A tryptophan in a proline-rich loop is the most distinctive residue of this site on a DUF1203 domain-containing protein from Arthrodermataceae. The binder facing it is a 77-residue minibinder with three helices.

Target sequence: MQIIPLPAPVEVNQPSTIRSTITPTFGCAPCRRCLKNAALDEDVLLISYNPFLPENRDTPYSGAGPIFLHANECPWFVDSDDSDLGIPPQFHNRSLTARAYDAGNMMVWSKVVEGAKLMETLEREVFDDLELEVEYVHVHYTGPGCFAFKVIEEDYLMLK

Starting binder: SEEEKLKKEIAELIEFIEGLIGKIDANKALFEKTFQGILKDYEEGMDPEKIIKQLKTLAIILKEALPMEEYYKEQRQ

Predicted complex (target, then binder):
């Protein structure tokens, strides 16, 4: 299983885009490129983003929602070496909503899980269940409902 | 040997990523910086299996970025 952060490019110059600077009272602003919360005094963008773009958008489930992104460059998340749970530690104590989709972009499984159990749960209930035939999983913050990241099964044939 | 298989896989991933970065217009410098960071970690002795996982994630991000570029070009036409 691979956690896939926000691909580039994304349209940040939308009329609805909001630029903010993180203050002590701002709350959480998790960037979808690096998968880290923006720090005090960092600038962030709040943008409208559809995680089904571009290839998977032909479904009633397709729709845009808000995501945070560092306004300045940050590295892509490529792996979490700091977690035995296969997910960045920032998610461990968060409630997440996982939504699994088939090759026709139809939701075939969903569950609310604690972040610490997400990857184990996806392995056992989604990717090891061959009858579901899941193509990708979208992960959202429970409550606000914002898209966080995508999870896919590693497939050497897809890379070749 | 297992070590030889891992080195071959890394070399194949490097070549694949170099080809994808060559096709990218948007964020090319940031992709290159991310790629070079992974290669530096490999040269400094990071576990080859961790390197392979990082290279695969970067390759997937790059593969998804190409159709996103085409989508935005079409929206501007």
């Amino acid at each position: 299983m691979q956690i896939i952060p926000l691909p580039a490019p994304v349209e940040v110059n939308q009329p609805s885009t909001i630029r903010s600077t993180i203050t002590p009272t701002f709350g959480c602003a998790p960037c979808r490129r690096c998968l880290k919360n923006a720090a005090l005094d960092e600038d962030v963008l709040l943008i409208s983003y559809n995680p089904f773009l571009p290839e998977n958008r032909d479904t009633p489930y397709s729709g845009a929602g808000p995501i945070f992104l560092h306004a300045n460059e940050c590295p892509w998340f490529v792996d979490s070496d700091d977690s035995d749970l296969g997910i960045p530690p920032q998610f461990h104590n968060r409630s997440l909503t996982a939504r699994a989709y088939d090759a026709g972009n139809m939701m075939v499984w969903s569950k609310v899980v604690e972040g610490a159990k997400l990857m184990e749960t996806l392995e056992r209930e989604v990717f090891d269940d061959l009858e579901l035939e899941v193509e990708y999983v979208h992960v959202h913050y429970t409550g606000p409902g914002c898209f966080a990241f995508k999870v896919i099964e590693e497939d050497y044939l897809m890379l070749k | 040997s297992e070590e030889e298989k891992l080195k071959k896989e890394i070399a194949e991933l490097i070549e694949f990523i170099e080809g994808l970065i060559g096709k990218i217009d948007a964020n090319k410098a940031l992709f290159e910086k991310t790629f070079q960071g992974i290669l530096k970690d490999y040269e400094e002795g990071m576990d080859p299996e961790k390197i392979i996982k990082q290279l695969k994630t970067l390759a997937i991000i790059l593969k998804e970025a190409l159709p996103m570029e085409e989508y935005y070009k079409e929206q501007r036409q």

That tryptophan is the target's W76. The binder's third helix runs past it and along the target's N-terminal stretch, from Q2 to E11, while the second helix approaches the W76 loop. None of these binders has been made or tested, so structures and binding effects alike are computed predictions. Each trial modifies the incumbent, meaning the best design so far.

## Trial 1: I60→V

I60→V, placed in the starting design, is predicted to leave binding about where it was. In the third helix, I60 lies against the target's hydrophobic I4, I152 and L159. Valine, one carbon shorter, gives up L159 but still reaches both isoleucines, which seems to be enough. The starting design remains the incumbent.

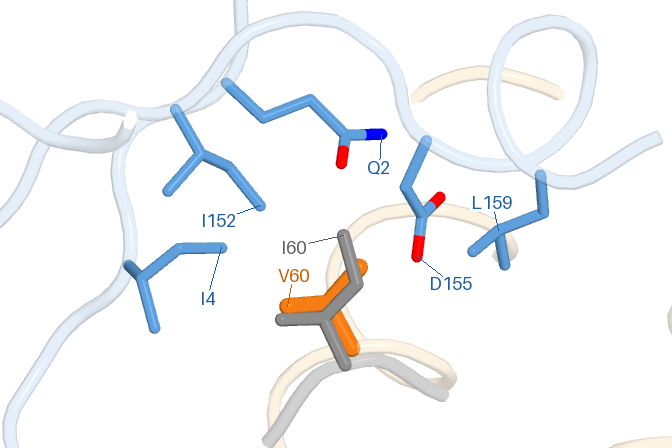
I60→V near target I4, I152 and L159, with the old side chain gray, the new one orange and target residues blue. These views use one predicted model apiece and draw its polar contacts as dashes; the description keeps to bonds found in a majority of the models.

## Trial 2: L30→V, Q54→W and A65→W

When L30→V, Q54→W and A65→W are applied together, binding is expected to weaken. In the second helix, V30 keeps the target's E73 and W76 but loses R33. In the third, W54 touches target V78 and D79 just as glutamine did, while W65 trades target A8 for W76.

Binder A26 and F31 also lose touch with target P9 and A8, respectively. A bulky ring at 65 may be prying this region apart, but the three effects can't be separated. None of the changes is kept.

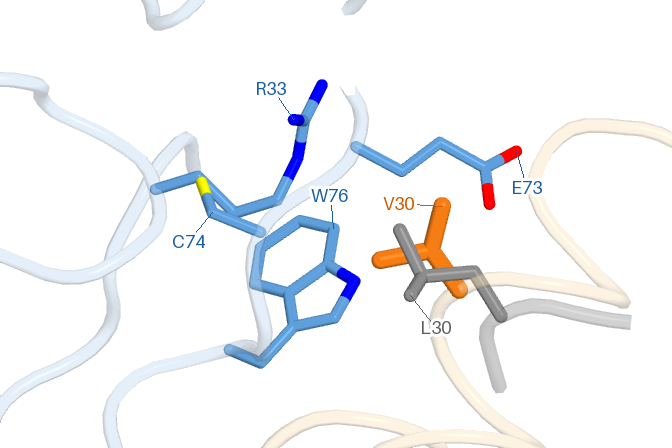
L30→V beside target R33, E73, C74 and W76.

## Trial 3: I60→V, K63→Y and A65→S

Predicted affinity for the variant with I60→V, K63→Y and A65→S goes up. All three sit in the third helix. V60 holds on to the target's I4 and I152, and both it and Y63 now meet L157 in place of L159. S65 stays against target A8 and adds a hydrogen bond to its backbone.

A small hydroxyl suits an exposed backbone, and I60→V alone made little difference, but this trial can't assign the gain to any one change. All three are carried into the new incumbent.

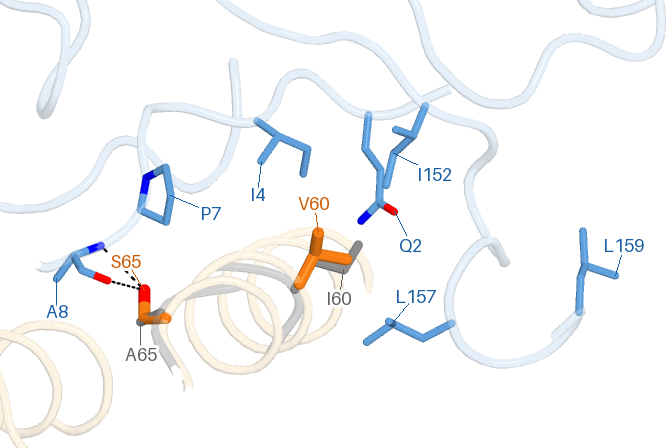
I60→V and A65→S with target I4, A8, I152, L157 and L159.

## Trial 4: N27→S

With N27→S, the modelled binder grips the target about as well as before. N27, in the loop ahead of the second helix, touches the target's A8 and W76, whereas the shorter serine reaches only W76. Asparagine's contact with A8 apparently contributes little. The incumbent keeps N27.

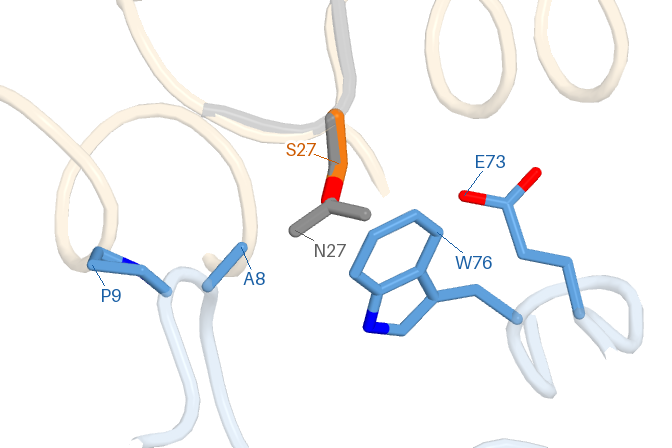
N27→S near target A8, P9 and W76.

## Trial 5: L58→K

Putting L58→K into the incumbent shifts predicted binding unfavorably. This third-helix position is marginal to the interface: leucine only grazes the target's V78, and lysine only grazes W76. Yet binder I38 loses target V78, and binder L30 and T57 lose target R33 and I4.

Leucine may help seat the binder's helices against each other, a job a charged side chain would do poorly. L58 stays.

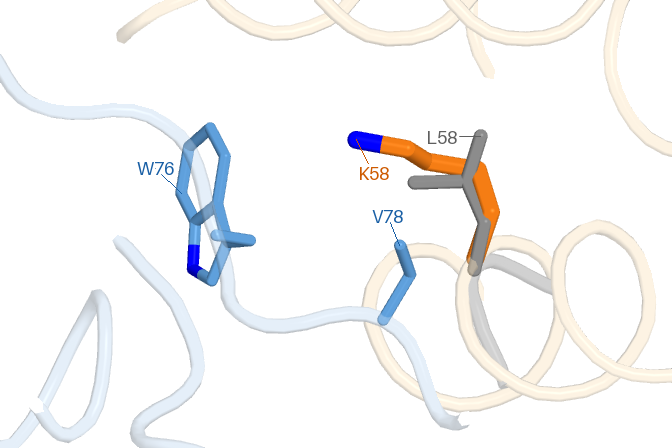
L58→K next to target W76 and V78.

## Trial 6: T57→H

Once T57→H is applied, the interaction should weaken, according to the prediction. T57, in the third helix, hydrogen-bonds to the target's Q2 and rests against I4 and V78. Histidine reaches further, touching Q2, F77 and V78 and hydrogen-bonding to the backbones of I3 and D79.

That looks attractive locally, but the binder shifts: its V60 leaves target I152 and L157, and its E64 leaves target P7. The ring probably needs more room than the original arrangement offers. The incumbent retains threonine.

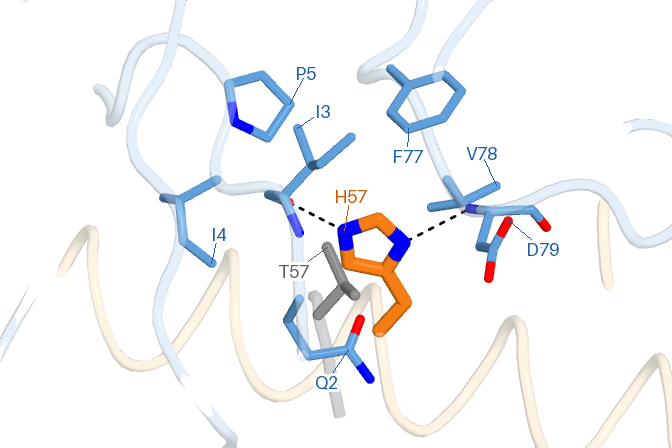
T57→H among target Q2, I3, I4, F77, V78 and D79.

## Trial 7: I61→V, E64→A and E69→D

Computed affinity for the variant carrying I61→V, E64→A and E69→D drops sharply. In the incumbent's third helix, I61 sits against the target's P5 and W76, E64 touches P7 and L53 and forms a salt bridge with K150, and E69 has no consistent partner.

The variant can't be placed reliably on the target, so there are no new contacts to interpret. Trimming a hydrophobic side chain and removing a charge pair are both plausible causes, though neither is isolated. All three changes are discarded.

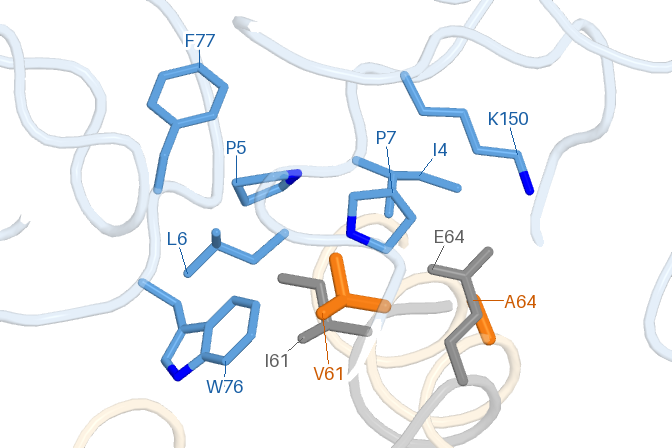
I61→V and E64→A with target P5, P7, W76 and K150.

## Trial 8: Y63→K

With Y63→K, which restores the original residue, the binder is expected to hold the target about equally well. Tyrosine lies against the target's L157, while lysine just brushes L157 and M158. Binder T57 loses its hydrogen bond to target Q2, but binder M68 and E69 pick up target L53 and P9.

The ring seems dispensable. Taken with trial 1, this points indirectly to S65 as the likeliest source of the gain in trial 3. Y63 remains in the incumbent.

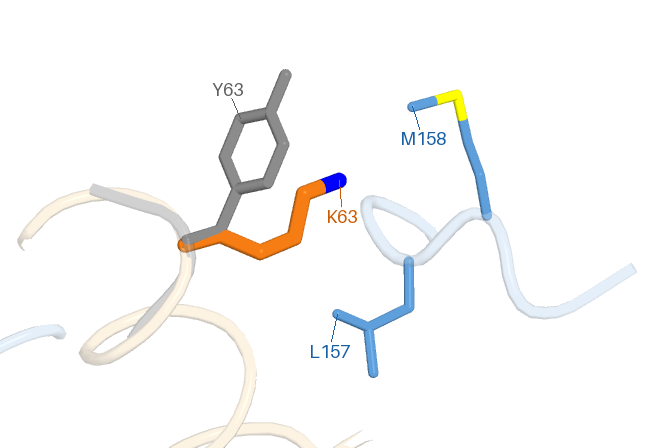
Y63→K beside target L157 and M158.

## Trial 9: S65→I

S65→I, introduced into the incumbent, moves predicted binding strongly in the unfavorable direction. Isoleucine touches the target's P7, A8 and P9, but it cannot make serine's hydrogen bond to the A8 backbone. Binder N27 also loses target A8.

Alanine lacks that bond too and served in the starting design, so crowding probably adds to the penalty. That would also fit the tryptophan variant in trial 2. Serine is retained.

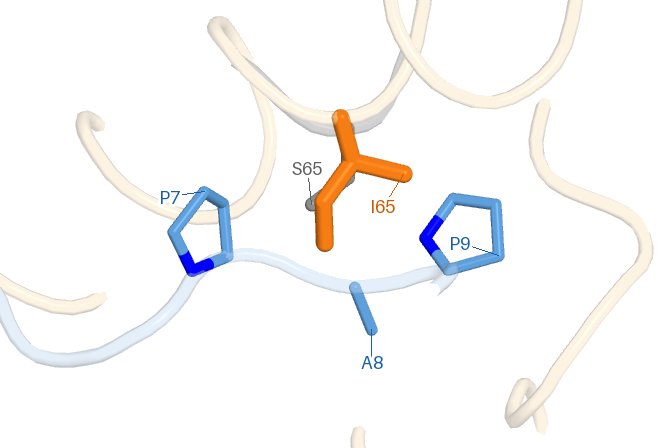
S65→I against target P7, A8 and P9.

## Trial 10: Q54→M

When Q54→M is applied, modelled binding should persist essentially unchanged. Early in the third helix, Q54 rests on the target's V78 and D79. Methionine touches V78 and S80, and its backbone hydrogen-bonds to that of D79. Binder K53 also gains a salt bridge with target D81.

These additions bring no clear benefit, perhaps because they lie at the edge of the site, where water competes for polar groups. The change is not adopted.

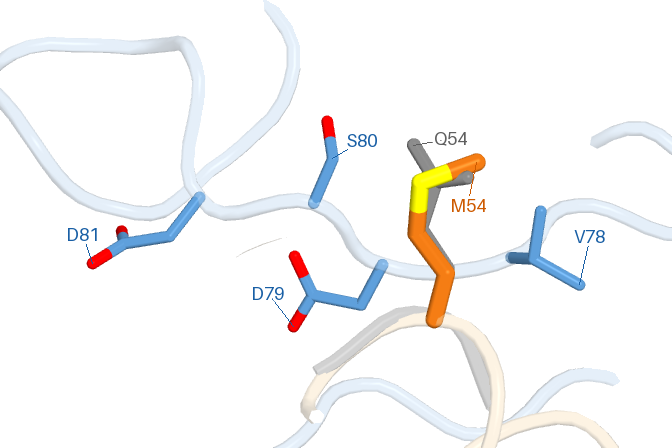
Q54→M near target V78, D79, S80 and D81.

## Trial 11: P67→K

Predicted affinity for the P67→K variant rises. The incumbent's P67 makes no lasting contact with the target, whereas lysine reaches target P54 and E55. Further along the third helix, M68 and Y71 gain target L53 and E69 gains target P9, although binder E64 lets go of target P7 and L53.

Proline has no backbone NH to donate within a helix, so replacing it may let this segment settle better. A positive charge also suits the neighborhood of E55, though no salt bridge appears. This variant becomes the incumbent.

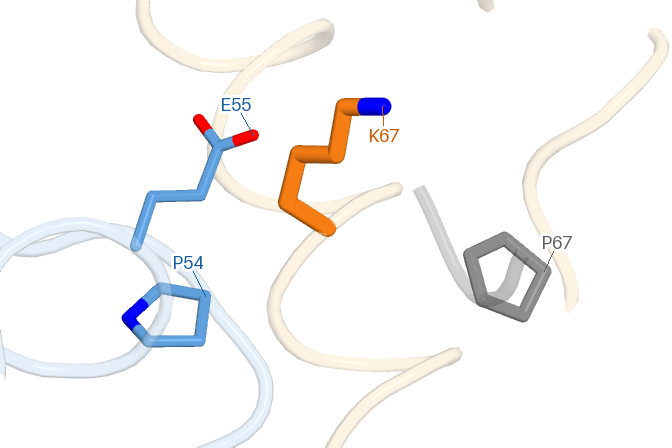
P67→K by target P54 and E55, with the old binder laid onto the new pose.

## Trial 12: F31→L

With F31→L, the binder's computed grip is about the same. Both side chains reach from the second helix to the target's W76. Binder L30 gains target C74 and binder E64 regains target P7, while binder K67 loses target P54. In this setting, an aliphatic side chain appears to cover the tryptophan adequately. The incumbent keeps F31.

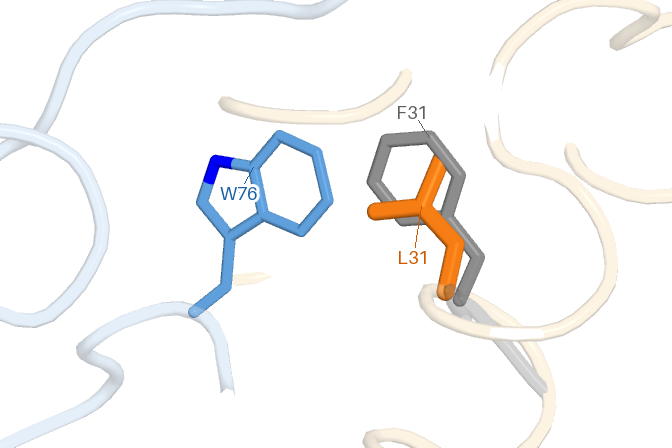
F31→L against target W76.

## Trial 13: K53→Y

K53→Y, set into the incumbent, leaves predicted binding roughly where it stands. This third-helix lysine only skims the target's Q2, V78, D79 and E154. Tyrosine settles against Q2 and D79, with a backbone hydrogen bond to Q2.

That bond doesn't require tyrosine, since lysine makes it in the starting design. As at neighboring position 54, closer contact seems to buy little, and K53 stays.

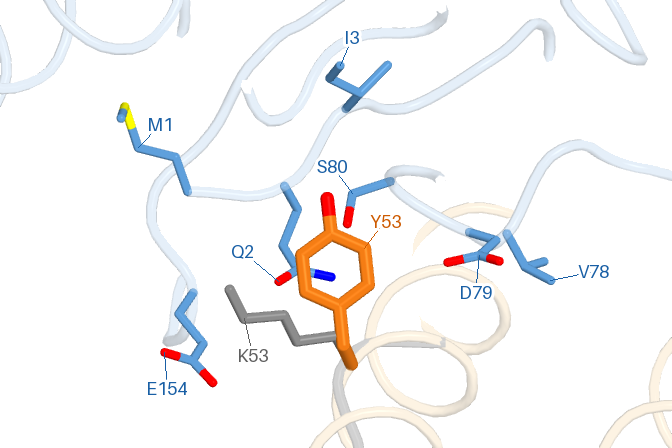
K53→Y near target Q2, V78, D79 and E154.

## Trial 14: I61→A

When I61→A is applied, binding is predicted to weaken greatly. Isoleucine spans the target's P5 and W76, and alanine's methyl group scarcely reaches either. Binder T57 also loses its hydrogen bond to target Q2.

The likely cause is a hole left between two nonpolar rings. This single change shows how much the prediction depends on position 61, and it makes I61→V a reasonable suspect in trial 7. Isoleucine is kept.

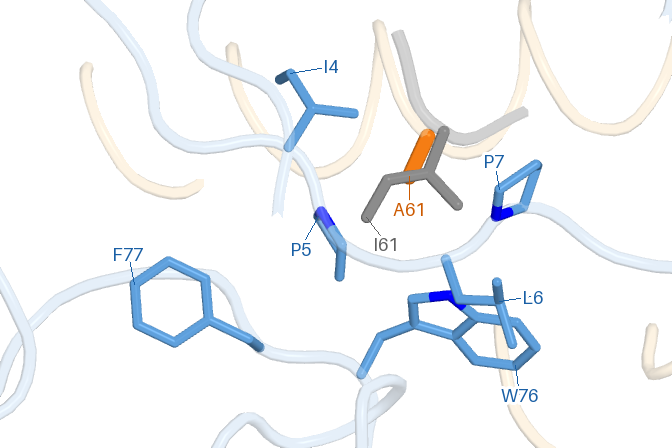
I61→A between target P5 and W76.

## Trial 15: N27→L

Expected affinity for the N27→L variant increases. In the current incumbent, asparagine touches the target's W76, while leucine lies against A8 instead. Binder A26 joins it on A8, and binder K53 and V60 gain target Q2 and Y156.

Swapping asparagine for another polar residue, serine, made little difference, so the benefit plausibly comes from giving A8's methyl group a hydrophobic partner. L27 is carried forward.

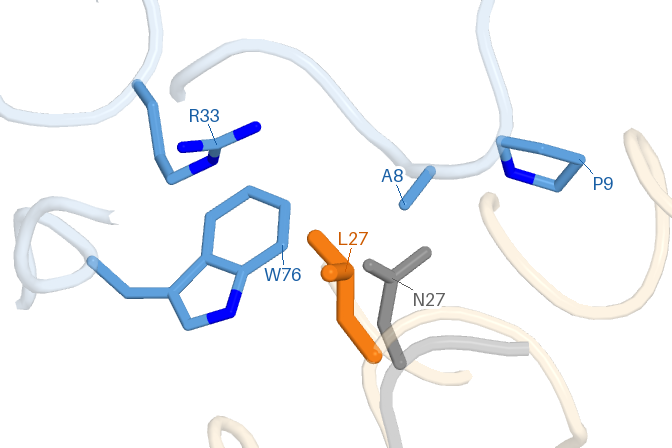
N27→L near target A8, P9 and W76.

## Trial 16: F31→L with L27 present

With F31→L, now alongside L27, the binder is predicted to hold the target less well. Leucine again touches the target's W76, and binder L27 gains that contact too. However, binder T34 loses W76 and binder A26 loses target A8.

The same change was neutral in trial 12, so its effect seems to depend on its neighbors. The phenyl ring may help position the loop once it carries L27. F31 is retained.

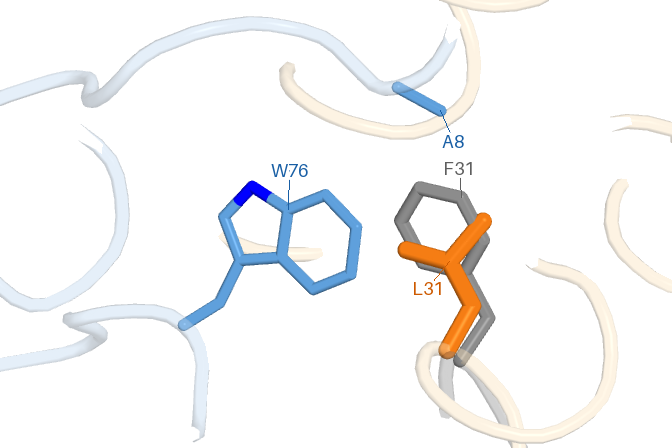
F31→L with target A8 and W76.

## What this target wants

The best design overall is the one from trial 15, carrying N27→L, I60→V, K63→Y, A65→S and P67→K. Its predicted binding is far better than the starting design's, and its interface is modelled with confidence.

Final binder: SEEEKLKKEIAELIEFIEGLIGKIDALKALFEKTFQGILKDYEEGMDPEKIIKQLKTLAVILYESLKMEEYYKEQRQ

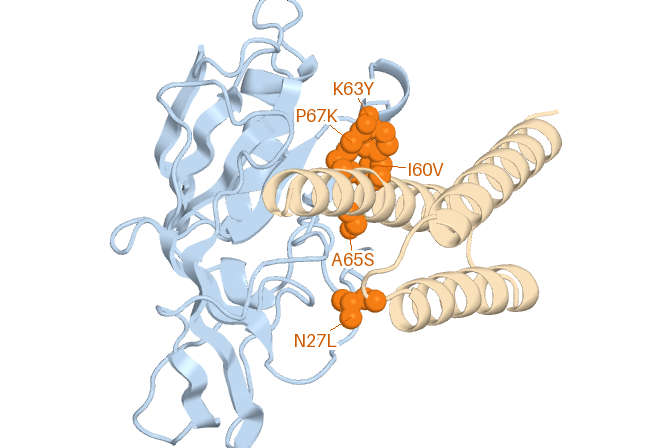
The final complex, with the target pale blue, the binder pale orange and side chains that differ from the start as orange spheres.

The predictions favor hydrophobic cover around the target's W76, with a full-sized isoleucine at binder position 61 reaching across to target P5. Binder L30, F31 and T34 complete that cover, and phenylalanine is the safer choice at 31. Target A8 is best served by leucine at binder position 27 and a small hydrogen-bonding serine at 65.

Along the third helix, the models favor a compact threonine at 57 for target Q2 and V78, valine or isoleucine at 60 for target I4 and I152, and lysine over proline at 67, beside target P54 and E55. Binder E64 pairs with target K150 and is prudent to keep, although it was never changed alone. Binder positions 53, 54 and 63 tolerate the single substitutions tried.

The predictions argue against bulk at binder positions 57 and 65, shrinking 61, and placing lysine at 58. Added contacts help little if they cost the close fit along the target's N-terminal stretch and W76.